Researcher: An arginine on a strand of this Eubacteriales dehydratase faces our 72-residue minibinder, with acidic side chains from two binder helices around it.

The target is: MNHFKFEDIKIGDEVEFSYEITEDKMNKFRDITGDINYLHNDAEYANKKGYPERVVYGMLTSSFLSTLAGVYMPGEYSLIHSVEINYIKPVFLSSSPLKIKAKVIEKEERFKQIELKYYITDKEDKKVCRGNMKIGFIKEE

The starting binder is: GEKERRARLAERLYPLMNRLTAREDALYEKLFALRRAGAPRRAKERVRRQIRRTDRQWHRAFARSVAAVTGN

The two are predicted to dock like this:
């Protein structure tokens, strides 16, 4: 877990990490959210809709933006203010591993906020998600 | 049929979106370089306008790609 303070961060700083979407994570996301939609839970239904597999929840794919902010950039002191998410392509279990790559594109000095531009790519390096995050910092003692 | 038309449209739009993303990334690098060099405000603002224009183009292409997928 990183510990960058606002003053430690430079515009242009980059961070990236990889993660897996597994069947277990799909089941846990369903149990947490109650999203029982057949598109995510029934392979035959997904096949009839023209997908090769069950479709991964878009919000499970992007849920790792929480890890981006809370672990990597800035890490410990982060407080997410806003997130923009664009789901470009469907994701499947076979799309793993996924990768988040982000860059600091702005710093707002008035209320100590950074802005990240990010992409999520699949194992073939195809973009599946993109957007921006605005992240503040919890008060220091 | 309809499904085939939607698939062909989506195939054309993804490469455009990727090109616009790469262009936007390059414009940010140019902006950061100008900032490090202490470039005039006008030069930095010109690049910011190009970024905003490229971002609008990306979102327009994205909206078309969504319509192609969901245009049942």
């Amino acid at each position: 877990m990183n510990h960058f303070k606002f003053e430690d961060i430079k515009i242009g700083d980059e961070v990236e990490f990889s993660y897996e979407i597994t069947e277990d994570k799909m089941n846990k996301f369903r149990d947490i959210t109650g999203d029982i939609n057949y598109l995510h839970n029934d392979a035959e239904y997904a096949n009839k809709k023209g997908y090769p597999e069950r479709v991964v929840y878009g919000m499970l794919t992007s849920s790792f933006l929480s890890t981006l902010a809370g672990v990597y950039m800035p890490g410990e002191y982060s407080l997410i203010h806003s997130v923009e998410i664009n789901y470009i392509k469907p994701v499947f279990l076979s799309s793993s591993p996924l990768k988040i790559k982000a860059k600091v594109i702005e710093k707002e000095e008035r209320f100590k906020q950074i802005e990240l531009k990010y992409y999520i790519t699949d194992k073939e390096d195809k973009k599946v998600c993109r957007g921006n995050m605005k992240i503040g910092f919890i008060k220091e003692e | 049929g309809e499904k085939e038309r939607r698939a062909r449209l989506a195939e054309r739009l993804y490469p455009l979106m990727n090109r616009l993303t790469a262009r936007e990334d390059a414009l940010y690098e140019k902006l950061f370089a100008l900032r490090r060099a202490g470039a005039p405000r006008r030069a930095k603002e010109r690049v910011r306008r190009q970024i905003r224009r490229t971002d609008r183009q990306w979102h327009r292409a994205f909206a078309r790609s969504v319509a192609a997928v969901t245009g049942n």

Modeller: Every structure and binding effect here is a model's prediction, presumably reasonable but unmeasured. Each design is compared with the working design, the best so far.

Researcher: Binder E24, in helix 1, forms salt bridges with that arginine, R130, and with target K117. Is the predicted effect of E24P on affinity positive, negative or null?

Modeller: Strongly negative, with no reliable binding pose. Proline removes the charge and probably distorts the helix too.

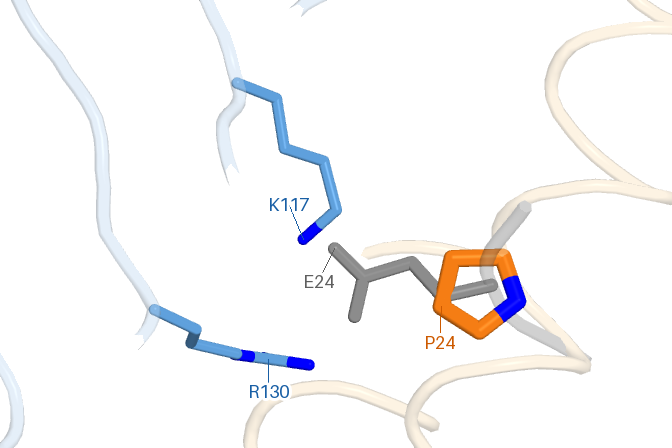
E24P is overlaid on the earlier pose near K117 and R130, with the old side chain gray, the new one orange and target residues blue. Each close-up shows one of several predicted models, with close polar atoms joined by dashes; the discussion ignores those that don't recur across predictions.

Researcher: F32 rests on target I11, G12, K103 and I105, R36 has no stable partner, and D55 pairs with R130. How would you classify F32Y with R36L and D55E?

Modeller: Affinity-reducing, by prediction. The model cannot place this binder confidently, so the contacts single out no cause.

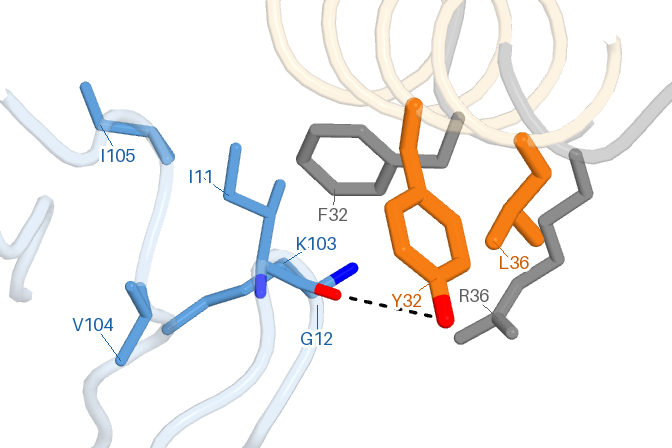
F32Y and R36L are shown near target I11, G12, K103, V104 and I105.

Researcher: Y28, in helix 1, lies against target I105 and K117. Would Y28V be a gain or a loss?

Modeller: A large predicted loss, leaving the pose uncertain. Valine is probably too short to cover that surface, and it favors helices less.

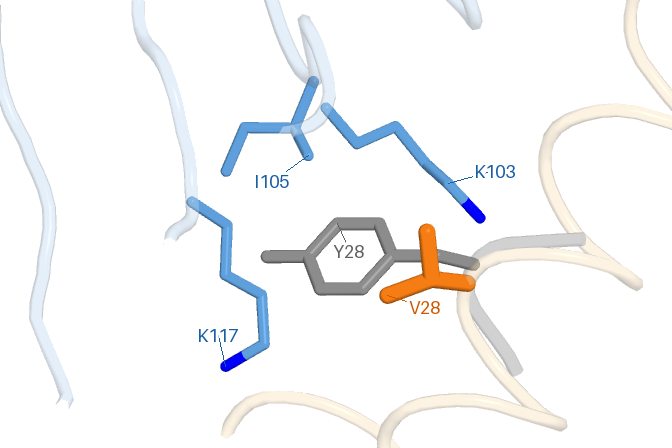
Y28V is shown with target K103, I105 and K117.

Researcher: What is the expected effect of F32Y alone, where phenylalanine covers target I11, G12, K103 and I105?

Modeller: Negative. Tyrosine hydrogen-bonds to the target's V104 backbone but loses I105. Accommodating the hydroxyl may shift the ring, costing more than the bond returns.

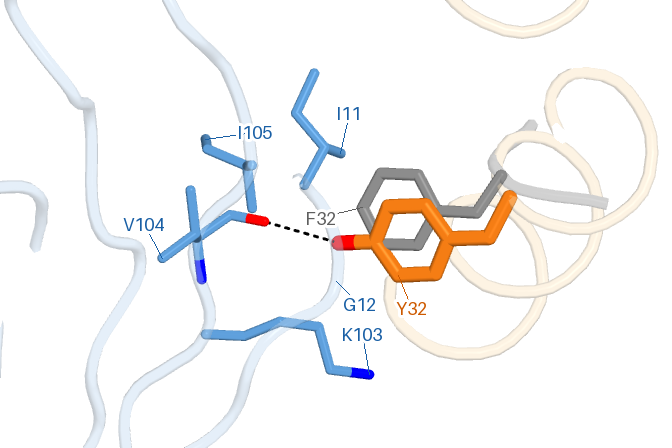
F32Y is shown with target I11, G12, K103, V104 and I105.

Researcher: F62, in helix 2, packs against target N86 and Y87. How does F62T classify?

Modeller: As sharply affinity-reducing in the model, which finds no dependable pose. A small polar side chain presumably cannot replace the ring's broad contact with this strand.

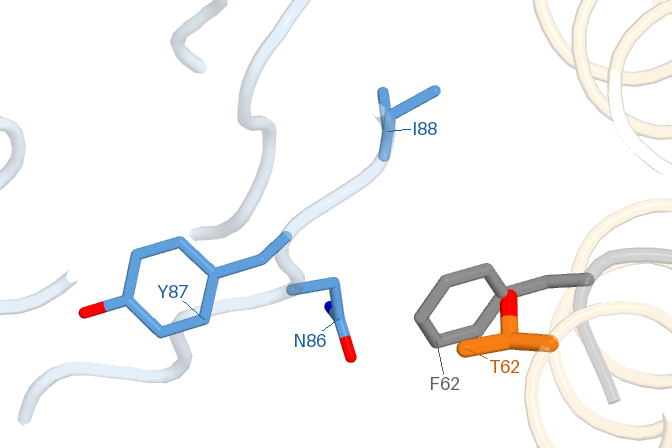
F62T is shown beside target N86, Y87 and I88.

Researcher: Neither E2 nor S65 consistently touches the target. Are E2R and S65Y together a gain or a loss?

Modeller: A predicted gain, and both enter the working design. Y65 reaches target I88, and binder Y14 gains a hydrogen bond to the K127 backbone. R2 still contacts nothing, so covering the hydrophobic I88 is the likelier explanation, though the pair changes together.

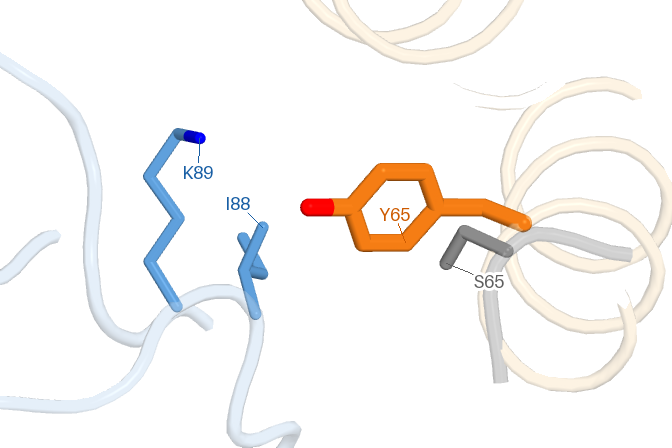
S65Y is shown with target I88 and K89.

Researcher: M17 and Y65 both touch target I88, and Y28 sits on I105 and K117. What effect is predicted for M17L, Y28K and Y65H?

Modeller: A strongly negative one, without a trustworthy pose. Lysine near K117 could be repelled, and the other substitutions could loosen the cover over I88, but their shares are unknown.

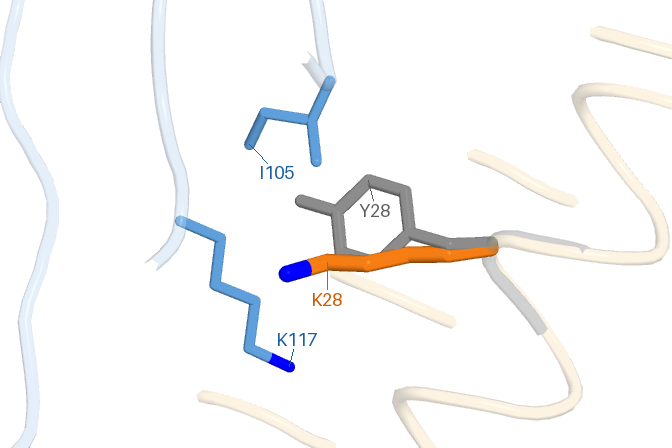
Y28K is overlaid on the earlier pose beside target I105 and K117.

Researcher: T21, in helix 1, touches target Y119 and hydrogen-bonds to R130. How would you classify T21D?

Modeller: Strongly affinity-enhancing, as computed, so it joins the working design. Aspartate keeps the Y119 contact and forms salt bridges with both K127 and R130. A carboxylate between two positive groups probably satisfies them far better than a neutral hydroxyl.

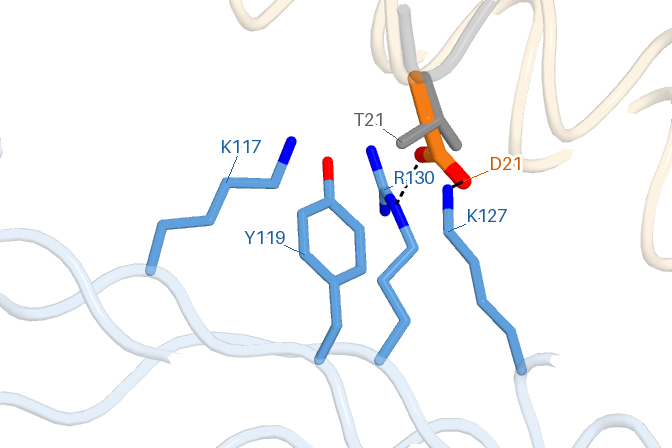
T21D is shown among target K117, Y119, K127 and R130.

Researcher: V69, in helix 2, has no regular target partner. Is V69T a gain or a loss?

Modeller: Neither, in the prediction, and it is not kept. Threonine is similar in shape and also stays off the target.

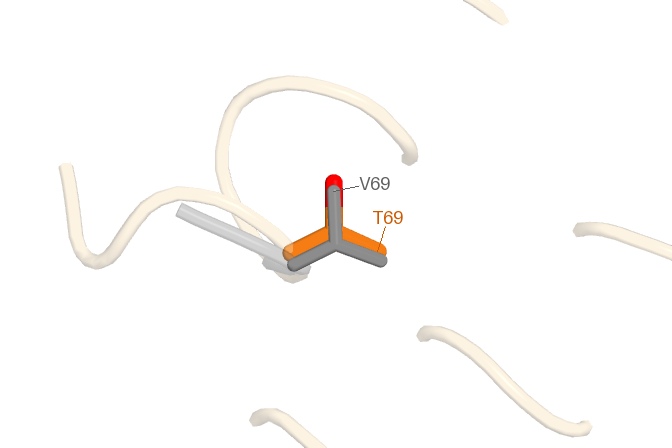
V69T is shown with no target residue close enough to draw.

Researcher: A67 also lacks a steady contact. What is the expected effect of A67V together with V69T?

Modeller: Null, so the working design stands. Neither new side chain engages the target, which likely explains the tolerance.

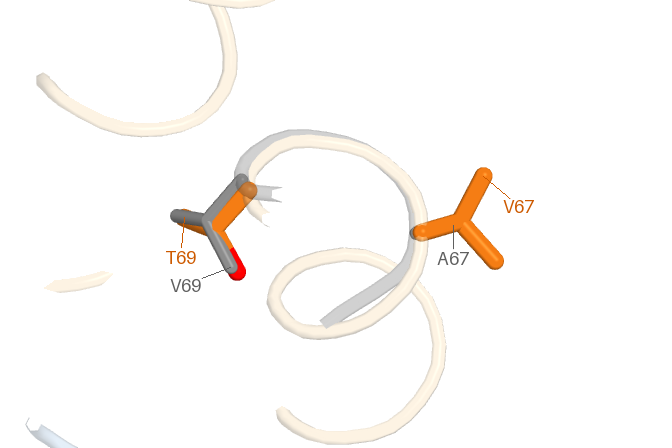
A67V and V69T are shown with no target residue nearby.

Researcher: Y14 contacts target I88, K89 and the K127 backbone. M17 touches I88, while R35 rests on I11 and pairs with E106. How do you classify Y14Q, M17E and R35K together?

Modeller: As markedly affinity-reducing in the model. K35 keeps both partners, but Q14 disengages and E17 only grazes I88. The binder also loses packing of D25 on Y119, F62 on N86 and Y65 on I88. I suspect the polar replacements break up the hydrophobic cluster around I88.

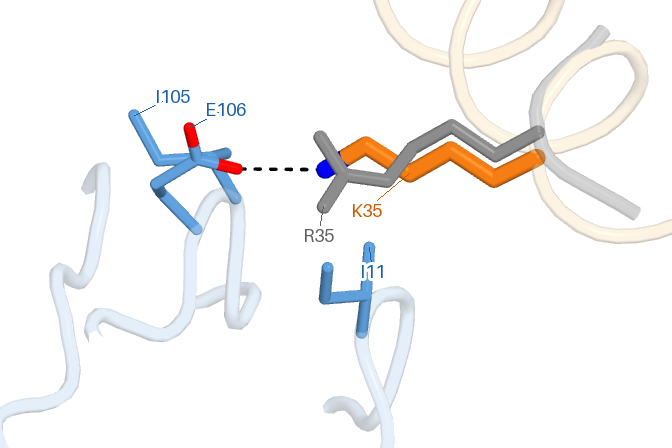
R35K is shown with target I11, I105 and E106.

Researcher: P15 and R60 have no stable target contacts, and F32 still covers I11, G12, K103 and I105. Would P15R, F32N and R60A be a gain or a loss?

Modeller: A computed gain, and all three carry forward. N32 touches I11 and hydrogen-bonds to its backbone, giving up the ring's other contacts. Binder N18 gains a hydrogen bond to K127, while R15 and A60 stay off the target. Removing proline may steady helix 1, and asparagine may suit the exposed backbone, but neither effect is isolated.

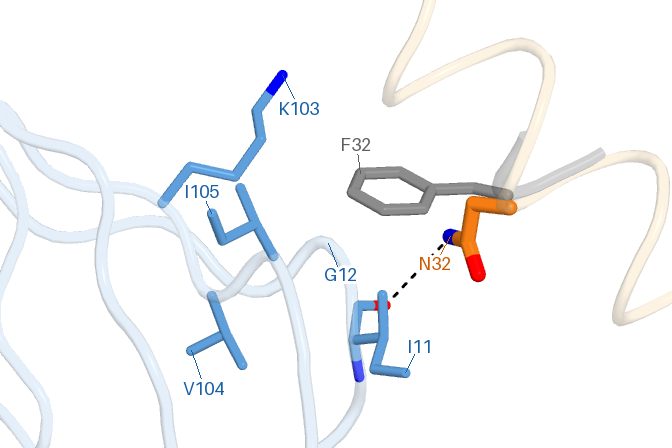
F32N is shown with target I11, G12, K103, V104 and I105.

Researcher: R35 holds target I11 and E106, F62 spans N86, Y87 and I88, and Y65 touches I88. What effect is predicted for R35A, F62Y and Y65R?

Modeller: A negative one. Y62 keeps its packing and adds a hydrogen bond to the Y87 backbone. R65 bonds to the I88 backbone but brings positive charge near K89. A35 loses both partners, and N32 loses its bond to I11. The lost contacts and repulsion plausibly outweigh the new bonds.

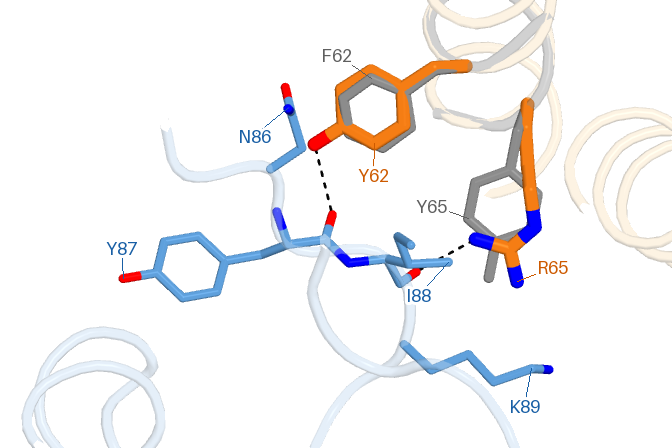
F62Y and Y65R are shown with target N86, Y87, I88 and K89.

Researcher: N18 hydrogen-bonds to target K127, and D21 touches Y119 while bridging K127 and R130. How would you classify N18M with D21N?

Modeller: Affinity-reducing, the model suggests. M18 merely lies against K127, and N21 keeps Y119 and a hydrogen bond to R130 but neither salt bridge. That fits a need for negative charge at 21, although N18M may contribute.

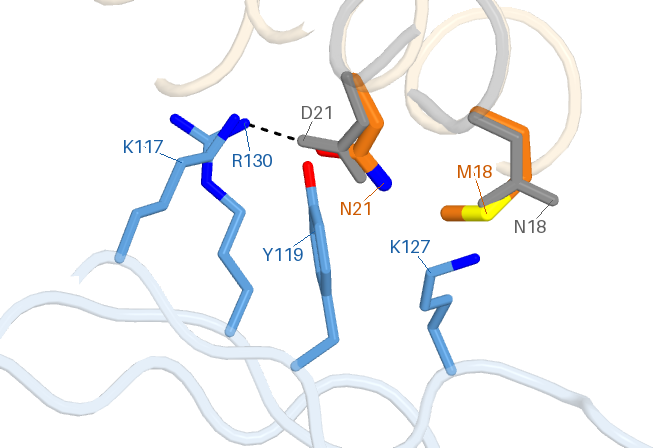
D21N and N18M are shown with target K117, Y119, K127 and R130.

Researcher: R35 contacts target I11 and E106, R48 brushes E106, and H59 hydrogen-bonds to E84. Are R35L, R48K and H59D a gain or a loss?

Modeller: A large predicted loss. L35 keeps only I11, K48 makes no lasting contact, and D59 puts negative charge beside E84. The hydrogen bonds from binder N18 and N32 also disappear. Leaving one target glutamate unpaired while repelling another is the likely cost.

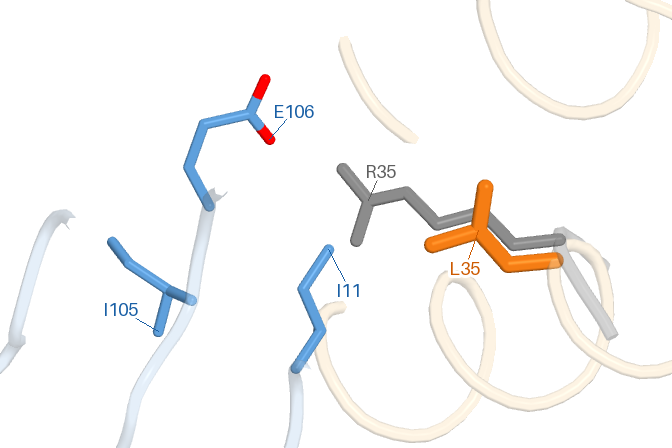
R35L is shown with target I11, I105 and E106.

Researcher: R2 has no steady partner on the target. What is the expected effect of reverting it with R2E?

Modeller: Null, and R2 stays. Glutamate makes no contact either, which supports S65Y as the source of that earlier pair's predicted gain.

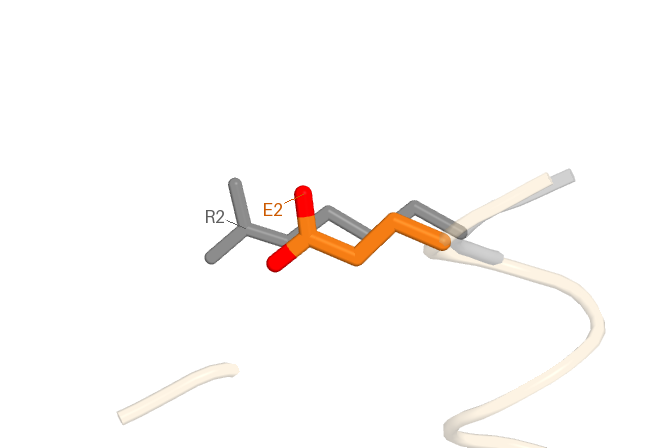
R2E is shown with no target residue within drawing range.

Researcher: L31 skims target E106, and D55 forms a salt bridge with R130. How do L31A and D55N classify?

Modeller: Neutral by prediction, and they are not adopted. A31 loses contact, N55 hardly reaches R130, and binder R35 loses its bridge to E106. The contacts don't explain the tolerance, though D21 and E24 may already satisfy R130.

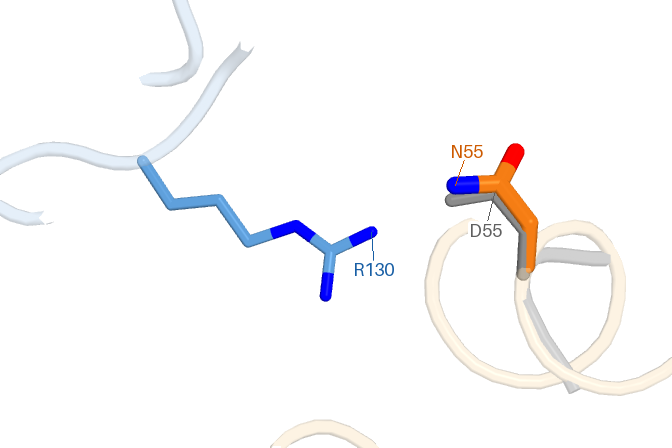
D55N is shown beside target R130.

Researcher: Which design comes out best overall?

Modeller: The one carrying E2R, P15R, T21D, F32N, R60A and S65Y. It is predicted to bind far better than the start, with a confidently modelled interface.

Its sequence is: GRKERRARLAERLYRLMNRLDAREDALYEKLNALRRAGAPRRAKERVRRQIRRTDRQWHAAFARYVAAVTGN

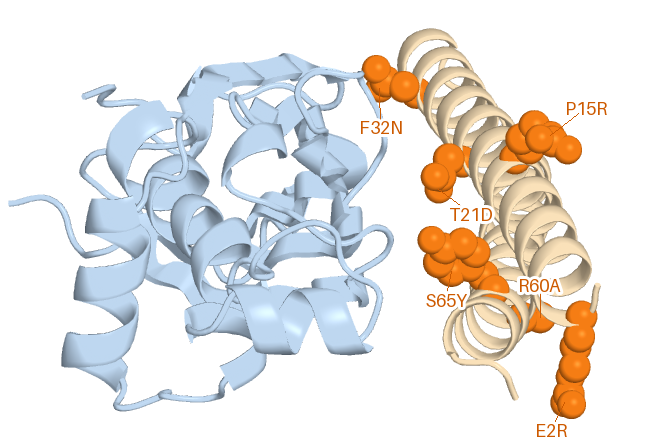
The final complex shows the target in pale blue, the binder in pale orange and the side chains that differ from the start as orange spheres.

Researcher: What does this target want from a binder?

Modeller: The predictions favor acidic side chains on helix 1 facing target K117, K127 and R130. Binder D21 has the clearest support, alongside E24 and D25, while the charge at 55 appears dispensable.

They also favor large hydrophobic or aromatic side chains around target I88, supplied by Y14, M17, W58, F62 and Y65, and a ring at 28 over I105. Toward the edges, the best design has N32 at the I11 backbone, a long positive side chain at 35 near I11 and E106, and H59 bonding to E84, though those preferences rest on combined substitutions.

The predictions argue against proline at 24, small replacements for the rings at 28 and 62, and tyrosine at 32. Less directly, they discourage polar replacements at 14 and 17 and like charges beside target E84 or K89.